How does a binder grip a surface that mixes greasy side chains, exposed backbone and scattered charges? It needs to cover the nonpolar patches without stranding polar groups away from water. This is the problem posed by a site on small ribosomal subunit protein uS8 from Aliivibrio fischeri. All structures and binding effects described here are computed, not measured.

Target sequence: MSMQDPISDMLTRVRNGQSANKVAVKMPSSKLKVAIAALLKAEGYIADFAVEGDIKPELEITLKYFQAKPVIEQIQRVSRPGLRVYKKNDALPSVMGGLGIAVVSTSKGLMSDRAARKAGLGGEIICYVA

Starting minibinder, 87 residues: DPDEVFDEGLSPEERRERRRARLFPGAEILFDRVARGEDPDEILDILEKQVRSVLRDDPDDEEARKILKRAKEAKRALRARKARAAQ

Predicted starting complex, target first:
Amino acid sequence: MSMQDPISDMLTRVRNGQSANKVAVKMPSSKLKVAIAALLKAEGYIADFAVEGDIKPELEITLKYFQAKPVIEQIQRVSRPGLRVYKKNDALPSVMGGLGIAVVSTSKGLMSDRAARKAGLGGEIICYVA
Amino acid sequence: DPDEVFDEGLSPEERRERRRARLFPGAEILFDRVARGEDPDEILDILEKQVRSVLRDDPDDEEARKILKRAKEAKRALRARKARAAQ
Repeated sequence: MSMQDPISDMLTRVRNGQSANKVAVKMPSSKLKVAIAALLKAEGYIADFAVEGDIKPELEITLKYFQAKPVIEQIQRVSRPGLRVYKKNDALPSVMGGLGIAVVSTSKGLMSDRAARKAGLGGEIICYVA
Repeated sequence: DPDEVFDEGLSPEERRERRRARLFPGAEILFDRVARGEDPDEILDILEKQVRSVLRDDPDDEEARKILKRAKEAKRALRARKARAAQ
């Protein structure tokens, strides 16, 4: 488990879970992980997420499949501790021409690259999903 | 460039096949969003552009043709709804 980059750990668990055709994956919860899960659900990449427990809350992500194929085929950490990546609104990346998304942390919250462009916002590029 | 990250080490033929393979799960995600009314004009433009890219490389791809037809029909239906709402 990478304790220095919990978001990379989250994305690895999701990627491995999808490759292994798991129903769900679990991890220690955090506010940022929950925000990422909420965005992935809203964008259609996961079926659901839930947080359980008070003392050591655990985030569970229910993975999504289309015709037995993983909906998330690729998920890649971009900005990392020690090497952050920020992009202005006009330099936000596009993933597979729009078939995927970039998760952007903006002053208004976490959103897709498309939503950030519409809002006129740039931010930190958390990950790419396709 | 995210696409370069995903495509590292792939031949041109492998990149085309990945693009085609991604199109079908990606299209279903995007059509669901259109059905929910989420940015339907922009999303349908994305779908049409990406499916035409696949068809440029393989004009005989029947599944890509079905996606293109579905996207064009959705665009026409959306325009018709907007025209009625403007009356």

Substitutions are always in the binder. Each variant is made from, and compared with, the best design so far, called the reference. Its substitutions are carried forward only if it becomes the new reference.

Binder Ile29 rests on target Gly44, Tyr45 and Val71, Leu30 grazes target Gly98 and Leu99, and Ile46 meets target Gly98. Do Ile29→Leu, Leu30→Tyr and Ile46→Val damage the interface?

Prediction: Yes, binding likely suffers. Leu29 adds target Phe66, but Tyr30 makes only glancing contacts, and binder Arg22 and Leu23 lose target Leu99. Poorer coverage of that leucine may be the cost.

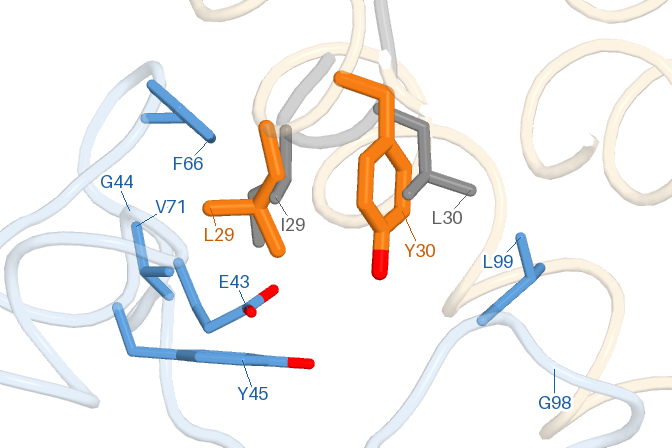
Ile29→Leu and Leu30→Tyr near target Tyr45, Val71 and Leu99, with old side chains gray, new ones orange and target residues blue. Each close-up shows one of several predicted models, with close polar atoms joined by dashes; the description keeps to bonds found in a majority of the models.

Binder Asp1 has no steady partner, while Gly26 and Leu30 skim target Leu99. Are Asp1→Ser, Gly26→Thr and Leu30→Tyr likely to harm binding?

Prediction: No, they are likely beneficial, and this variant becomes the reference. Thr26 lies against target Leu99 and hydrogen-bonds to its backbone, while Tyr30 bonds to the backbone of target Gly98. Satisfying this loop probably helps, though the previous variant shows that tyrosine does not guarantee the bond.

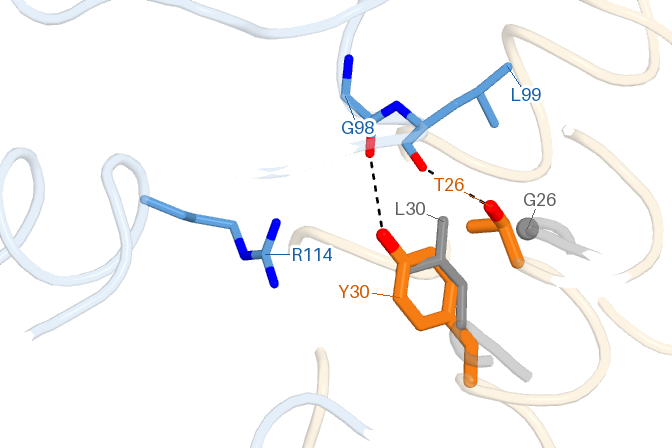
Gly26→Thr and Leu30→Tyr with target Gly98, Leu99 and Arg114.

Binder Asp7 lacks a steady contact, Ile29 now also reaches target Phe66, and Ile46 meets target Gly98. Do Asp7→Phe, Ile29→Leu and Ile46→Val make the association less stable?

Prediction: No, modelled stability is about the same. Phe7 gains target Met96 as binder Arg18 and Arg19 lose it, and Leu29 leaves target Phe66. Gains and losses may cancel.

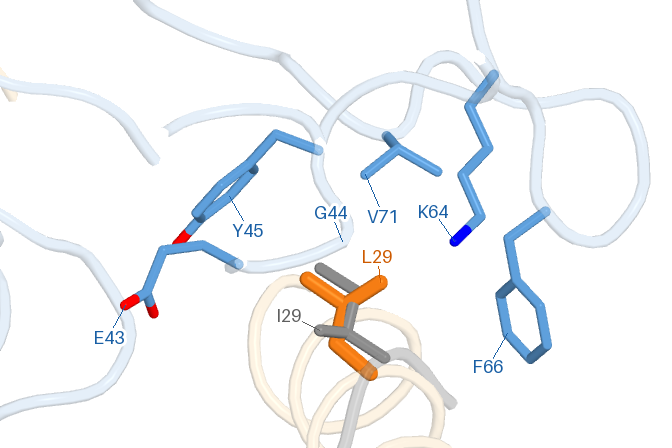
Ile29→Leu with target Gly44, Tyr45, Phe66 and Val71.

Binder Val5 touches target Tyr128, Glu28 touches target Phe66, and Arg33 forms a salt bridge with target Glu43. Do Val5→Ile, Glu28→Met and Arg33→Asn damage the interface?

Prediction: No, binding likely holds. Ile5 adds target Val95, Met28 keeps the old contact, and Asn33 bonds to the backbone of target Glu43, perhaps offsetting the lost salt bridge.

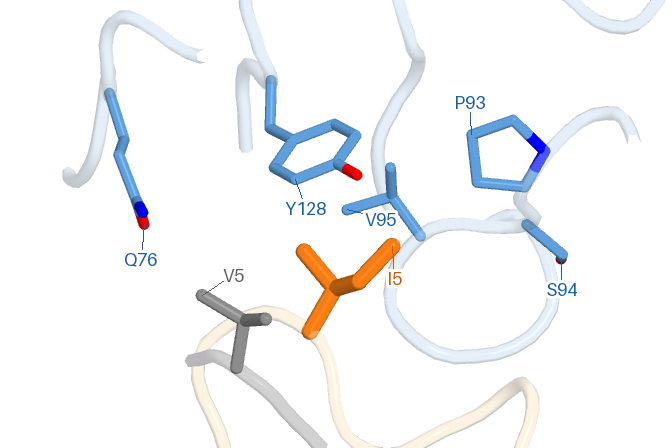
Val5→Ile with target Val95 and Tyr128.

Binder Pro2 sits against target Pro93 and Tyr128, Tyr30 bonds to target Gly98, and Val54 has no steady partner. Are Pro2→Glu, Tyr30→Leu and Val54→Ile likely to be harmful?

Prediction: Yes, likely harmful. Neither Glu2 nor Ile54 holds the target, and Leu30 has no hydroxyl for the backbone bond. Losing both that bond and the proline's packing plausibly explains the decline.

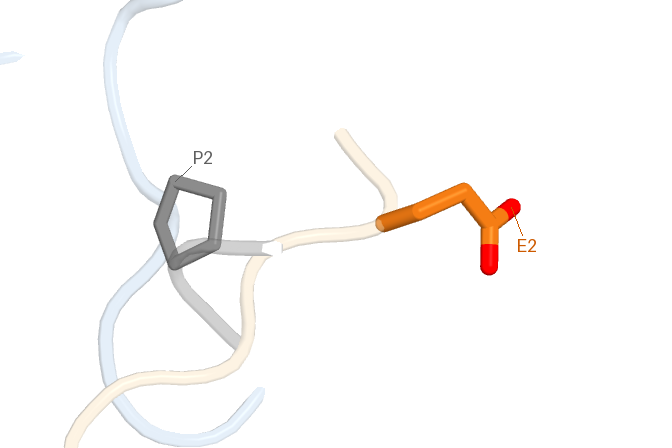
Pro2→Glu, with the old binder laid onto the new pose and no target residue close enough to draw.

Binder Phe6 nestles among target Gln74, Gln76, Val95, Met96, Tyr128 and Ala130, while Arg19 touches target Met96. Do Phe6→Leu and Arg19→Met destabilize the association?

Prediction: Yes, it is expected to be less stable. Met19 adds target Leu99, but Leu6 no longer reaches target Gln74, Met96 or Ala130. Leucine seems too small to stand in for the ring.

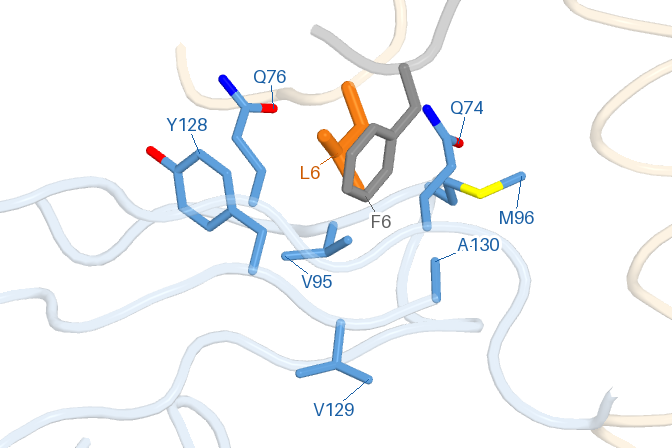
Phe6→Leu with target Gln74, Val95, Met96 and Tyr128.

Binder Phe6 fills that same patch, Ile29 covers the one around target Tyr45, and Gln50 contacts target Gly97 and Leu99. Do Phe6→Ser, Ile29→Leu and Gln50→Ser damage the interface?

Prediction: Yes, binding likely suffers greatly. Ser50 preserves its contacts, but the binder shifts, Ser6 only brushes the surface, and Leu29 moves onto target Glu43. Removing the ring may unseat both nonpolar patches.

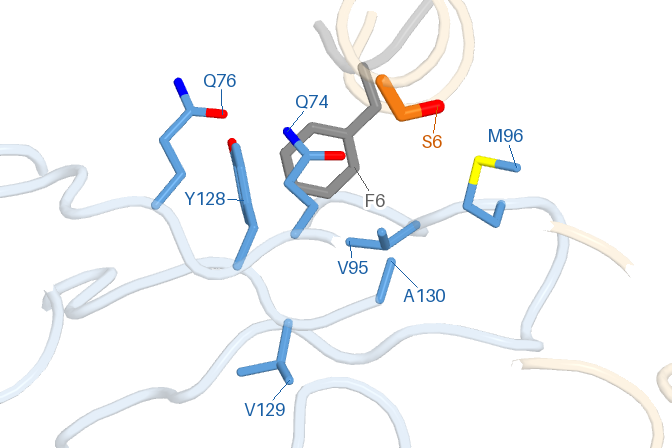
Phe6→Ser with target Gln74, Met96 and Tyr128.

Binder Glu14 makes no steady contact, and Pro25 just grazes target Phe66. Are Glu14→Gln and Pro25→Ile likely to harm binding?

Prediction: No, they are likely beneficial, and both enter the reference. Gln14 stays free, while Ile25 settles against target Val71 and Glu73. The added packing may help, as may removing a proline from a helix, although neither substitution is tested alone.

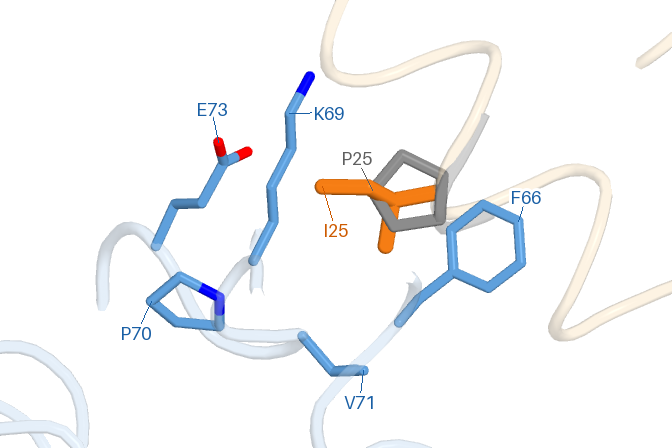
Pro25→Ile with target Phe66, Val71 and Glu73.

Binder Arg18 skims target Gln74 and Met96. Binder Leu23 and Thr26 cover target Leu99, with the threonine bonding to its backbone. Do Arg18→His, Leu23→Arg and Thr26→Val make the association less stable?

Prediction: Yes, computed stability falls. His18 meets target Met96, and Arg23 and Val26 still touch target Leu99. Valine has threonine's shape without its hydroxyl, so the missing hydrogen bond is a likely contributor.

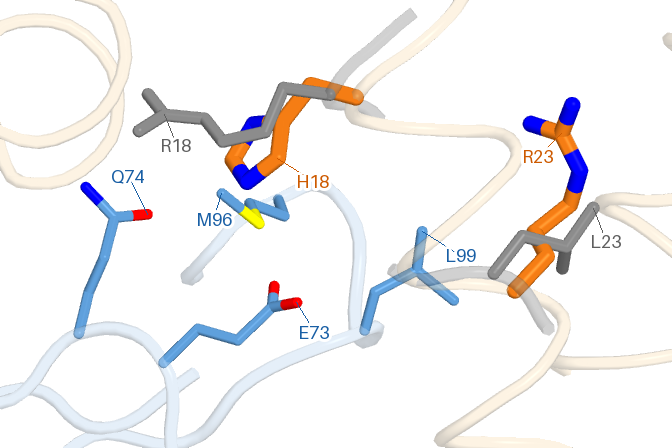
Arg18→His and Leu23→Arg with target Gln74, Met96 and Leu99.

Binder Arg22 bonds to the backbone of target Val71 and Ala130, pairs with target Glu73, and lies across target Met96, Leu99 and Ala130. Binder Pro2 touches target Pro93, Val95 and Tyr128, and Ile43 touches target Arg114. Do Pro2→Glu, Arg22→Trp and Ile43→Ala damage the interface?

Prediction: No, binding likely holds. Trp22 retains the packing without the polar bonds, and Ala43 nearly loses contact. This time Glu2 stays on the surface and hydrogen-bonds to target Tyr128, which may compensate.

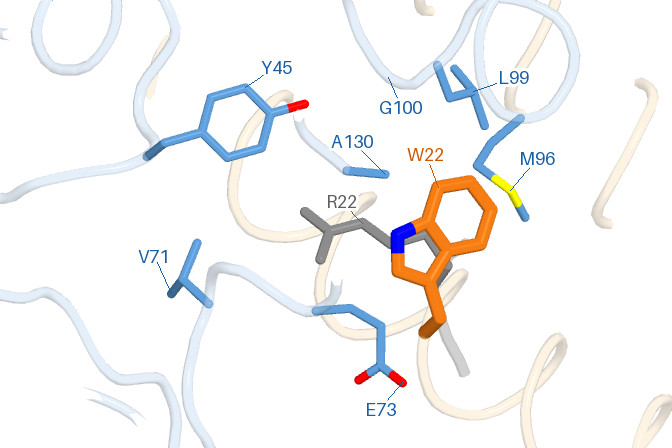
Arg22→Trp with target Glu73, Met96, Leu99 and Ala130.

Binder Asp7 remains unpartnered, and Arg22 holds its polar network. Are Asp7→Phe and Arg22→Gln likely to be harmful?

Prediction: No, likely neutral. Phe7 reaches target Met96, while Gln22 gives up the network but still covers target Met96, Leu99 and Ala130. Packing appears more important than charge at this position.

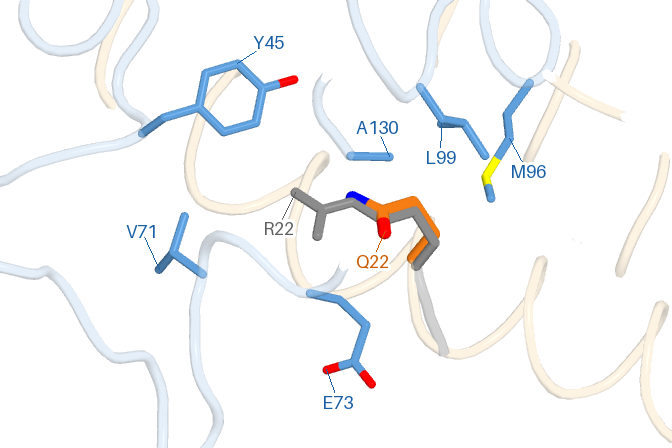
Arg22→Gln with target Met96, Leu99 and Ala130.

With binder Arg22 in that network and Ile46 against target Gly98, do Arg22→Gln and Ile46→Val destabilize the association?

Prediction: No, expected stability is about the same. Both smaller side chains keep their predecessors' packing partners, which probably explains the tolerance.

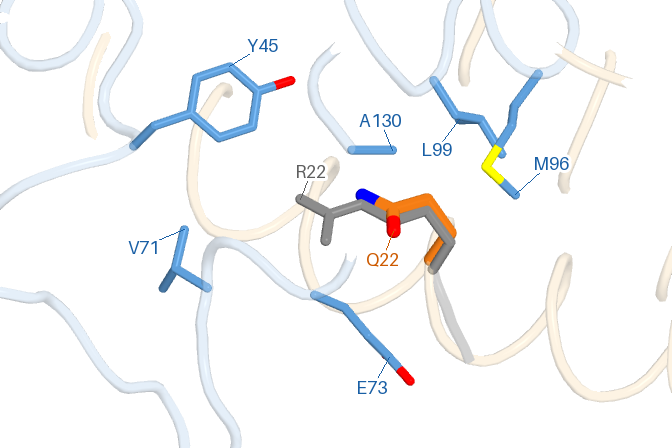
Arg22→Gln with target Val71, Glu73 and Ala130.

Binder Pro2 rests on the patch around target Val95, Arg18 brushes target Gln74 and Met96, and Arg22 bonds to target Val71, Glu73 and Ala130. Do Pro2→Leu, Arg18→Gln and Arg22→Tyr damage the interface?

Prediction: Yes, binding likely suffers. Tyr22 keeps the packing, Gln18 grazes target Glu73, and Leu2 forms a backbone bond with target Met96. However, the binder moves, its Asp3 loses the bond to target Met96, and its Phe6 leaves target Gln74. The new seating may fit less well.

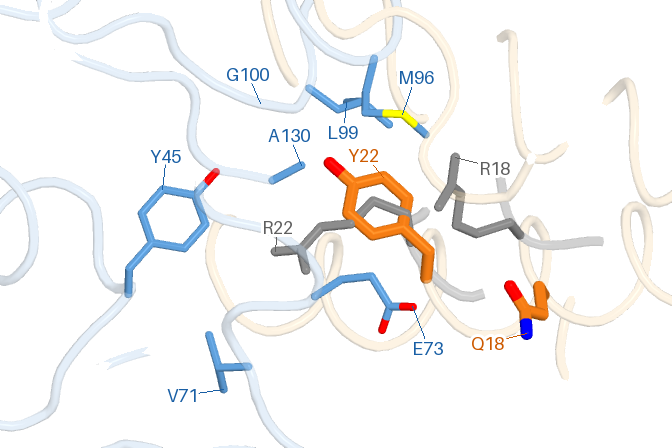
Arg22→Tyr and Arg18→Gln with target Glu73, Met96 and Leu99.

Binder Arg22 spans target Met96, Leu99 and Ala130, Glu28 touches target Phe66, and Ile46 meets target Gly98. Are Arg22→Gln, Glu28→Asp and Ile46→Thr likely to harm binding?

Prediction: No, likely neutral. All three retain those partners. Binder Pro2 loses its packing, but new bonds from binder Ser1 and Asp3 to the backbone of target Ser94 and Val95 may make up for it.

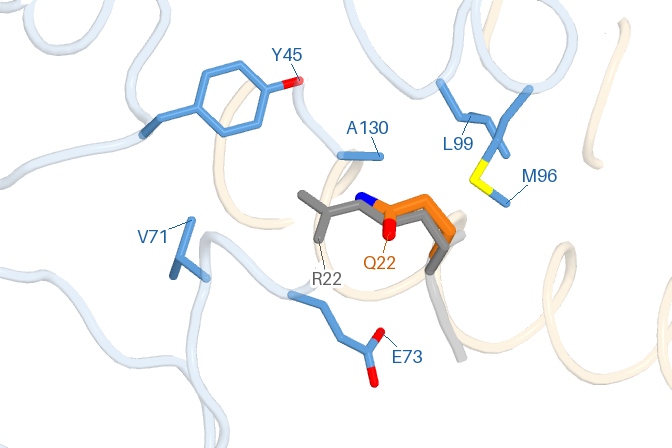
Arg22→Gln with target Glu73, Met96 and Leu99.

Binder Phe6 sits by target Met96 and Tyr128, Arg22 holds its network, and Thr26 bonds to target Leu99. Do Phe6→Tyr, Arg22→Gln and Thr26→Phe make the association less stable?

Prediction: Yes, modelled stability drops. Tyr6 bonds to the backbone of target Tyr128 but loses target Met96. Phe26 cannot bond to target Leu99 as threonine does, though Gln22 now does so. Since Gln22 is tolerated elsewhere, suspicion falls on the other two substitutions.

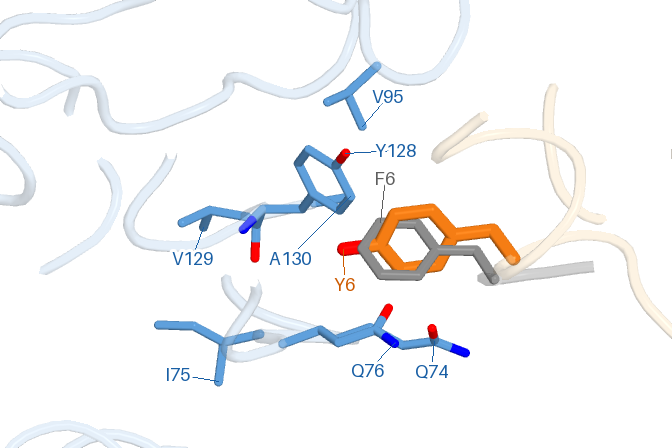
Phe6→Tyr with target Gln74, Val95 and Tyr128.

Binder Val5 touches target Gln76, Arg22 pairs with target Glu73, and Pro40 lies in a loop without steady target contact. Do Val5→Phe, Arg22→Gln and Pro40→Gly damage the interface?

Prediction: No, they likely benefit binding, and this variant becomes the reference. Phe5 and Gln22 keep the existing packing partners, and Gly40 stays free. Binder Arg18 gains target Glu73 and Met96, and Ile46 gains target Arg114. The larger ring or a more flexible loop may improve the fit, but the contacts do not settle which.

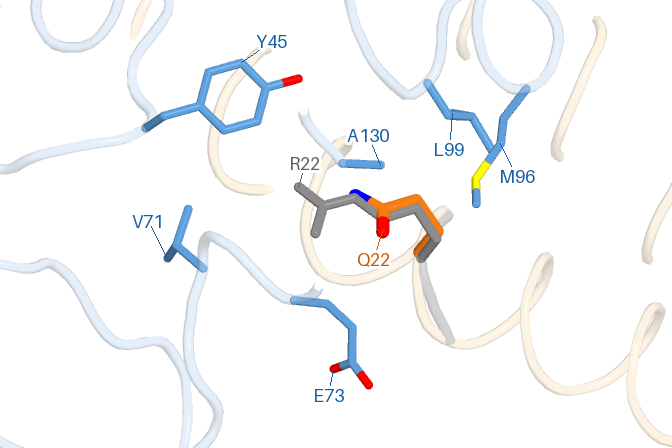
Arg22→Gln with target Glu73, Met96, Leu99 and Ala130.

Binder Ile29 covers target Gly44, Tyr45 and Val71, Glu38 has no steady partner, and Ile46 touches target Gly98 and Arg114. Are Ile29→Leu, Glu38→Pro and Ile46→Val likely to be harmful?

Prediction: Yes, likely very harmful. Leu29 keeps its partners, but Val46 loses target Arg114. Binder Tyr30 trades its bond to target Gly98 for one to target Glu43, and binder Arg33 loses its salt bridge. Leu29 and Val46 are tolerated together in an earlier variant, so the proline may be distorting the loop.

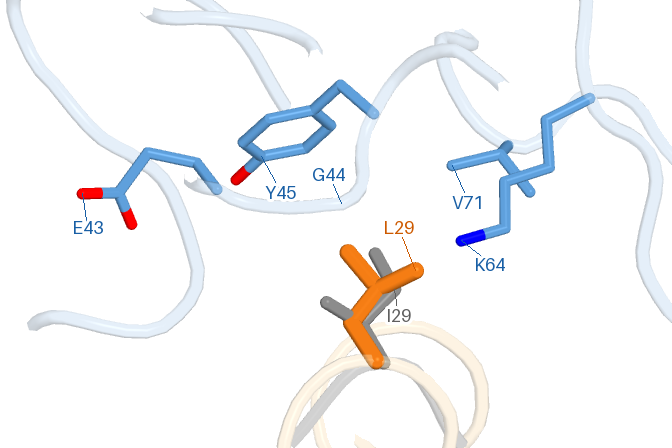
Ile29→Leu with target Gly44, Tyr45 and Val71.

Binder Gly37, in the same loop, and Val54 lack steady target contacts, while Ile46 touches target Gly98 and Arg114. Do Gly37→Leu, Ile46→Val and Val54→Ala destabilize the association?

Prediction: Yes, it is expected to be far less stable. Leu37 grazes target Ala42, Ala54 stays free, Val46 loses target Arg114, and binder Tyr30 again swaps target Gly98 for target Glu43. A strained loop or altered helix packing could be responsible.

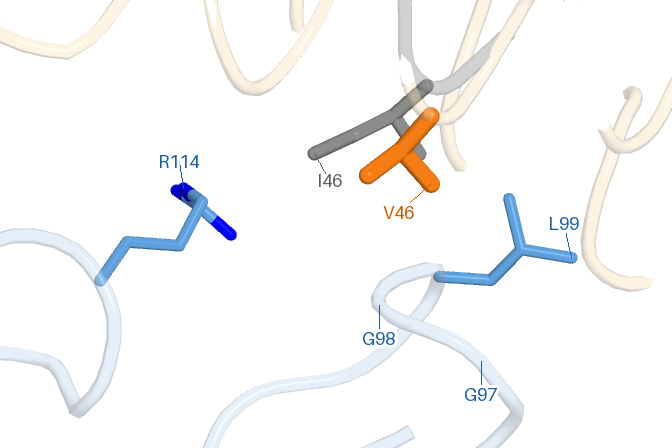
Ile46→Val with target Gly98, Leu99 and Arg114.

The best design overall carries Asp1→Ser, Val5→Phe, Glu14→Gln, Arg22→Gln, Pro25→Ile, Gly26→Thr, Leu30→Tyr and Pro40→Gly. Its interface is modelled with confidence, and it is predicted to be far better than the start.

Final sequence: SPDEFFDEGLSPEQRRERRRAQLFITAEIYFDRVARGEDGDEILDILEKQVRSVLRDDPDDEEARKILKRAKEAKRALRARKARAAQ

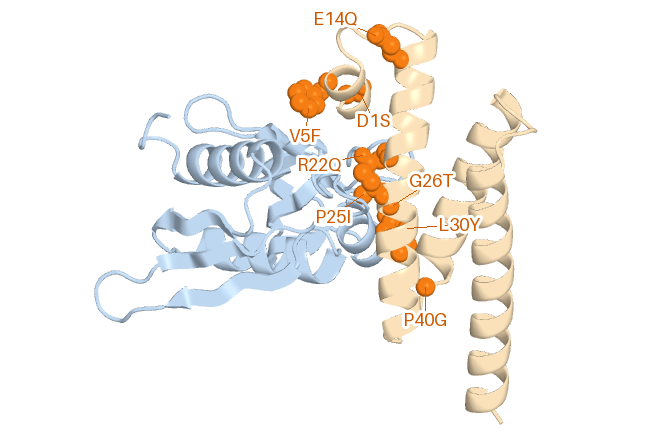
The final complex, with the target pale blue, the binder pale orange and side chains that differ from the start as orange spheres.

What does this target want from a binder? The predictions favor phenylalanine at binder position 6, against target Val95, Met96 and Tyr128, and isoleucines at positions 25 and 29 around target Val71. They also favor hydroxyl groups that reach exposed backbone, with binder Thr26 bonding to target Leu99 and binder Tyr30 to target Gly98. Binder position 22 needs to cover target Met96, Leu99 and Ala130 but apparently needs no charge. At the edge, the best design keeps Ile46 against target Gly98 and Arg114, along with salt bridges to target Glu43 and Lys118.

The predictions argue against shrinking the binder's ring at position 6, removing the hydroxyls at 26 and 30, or restricting the loop at 37 and 38. Because every variant combines substitutions, each of these preferences remains an inference.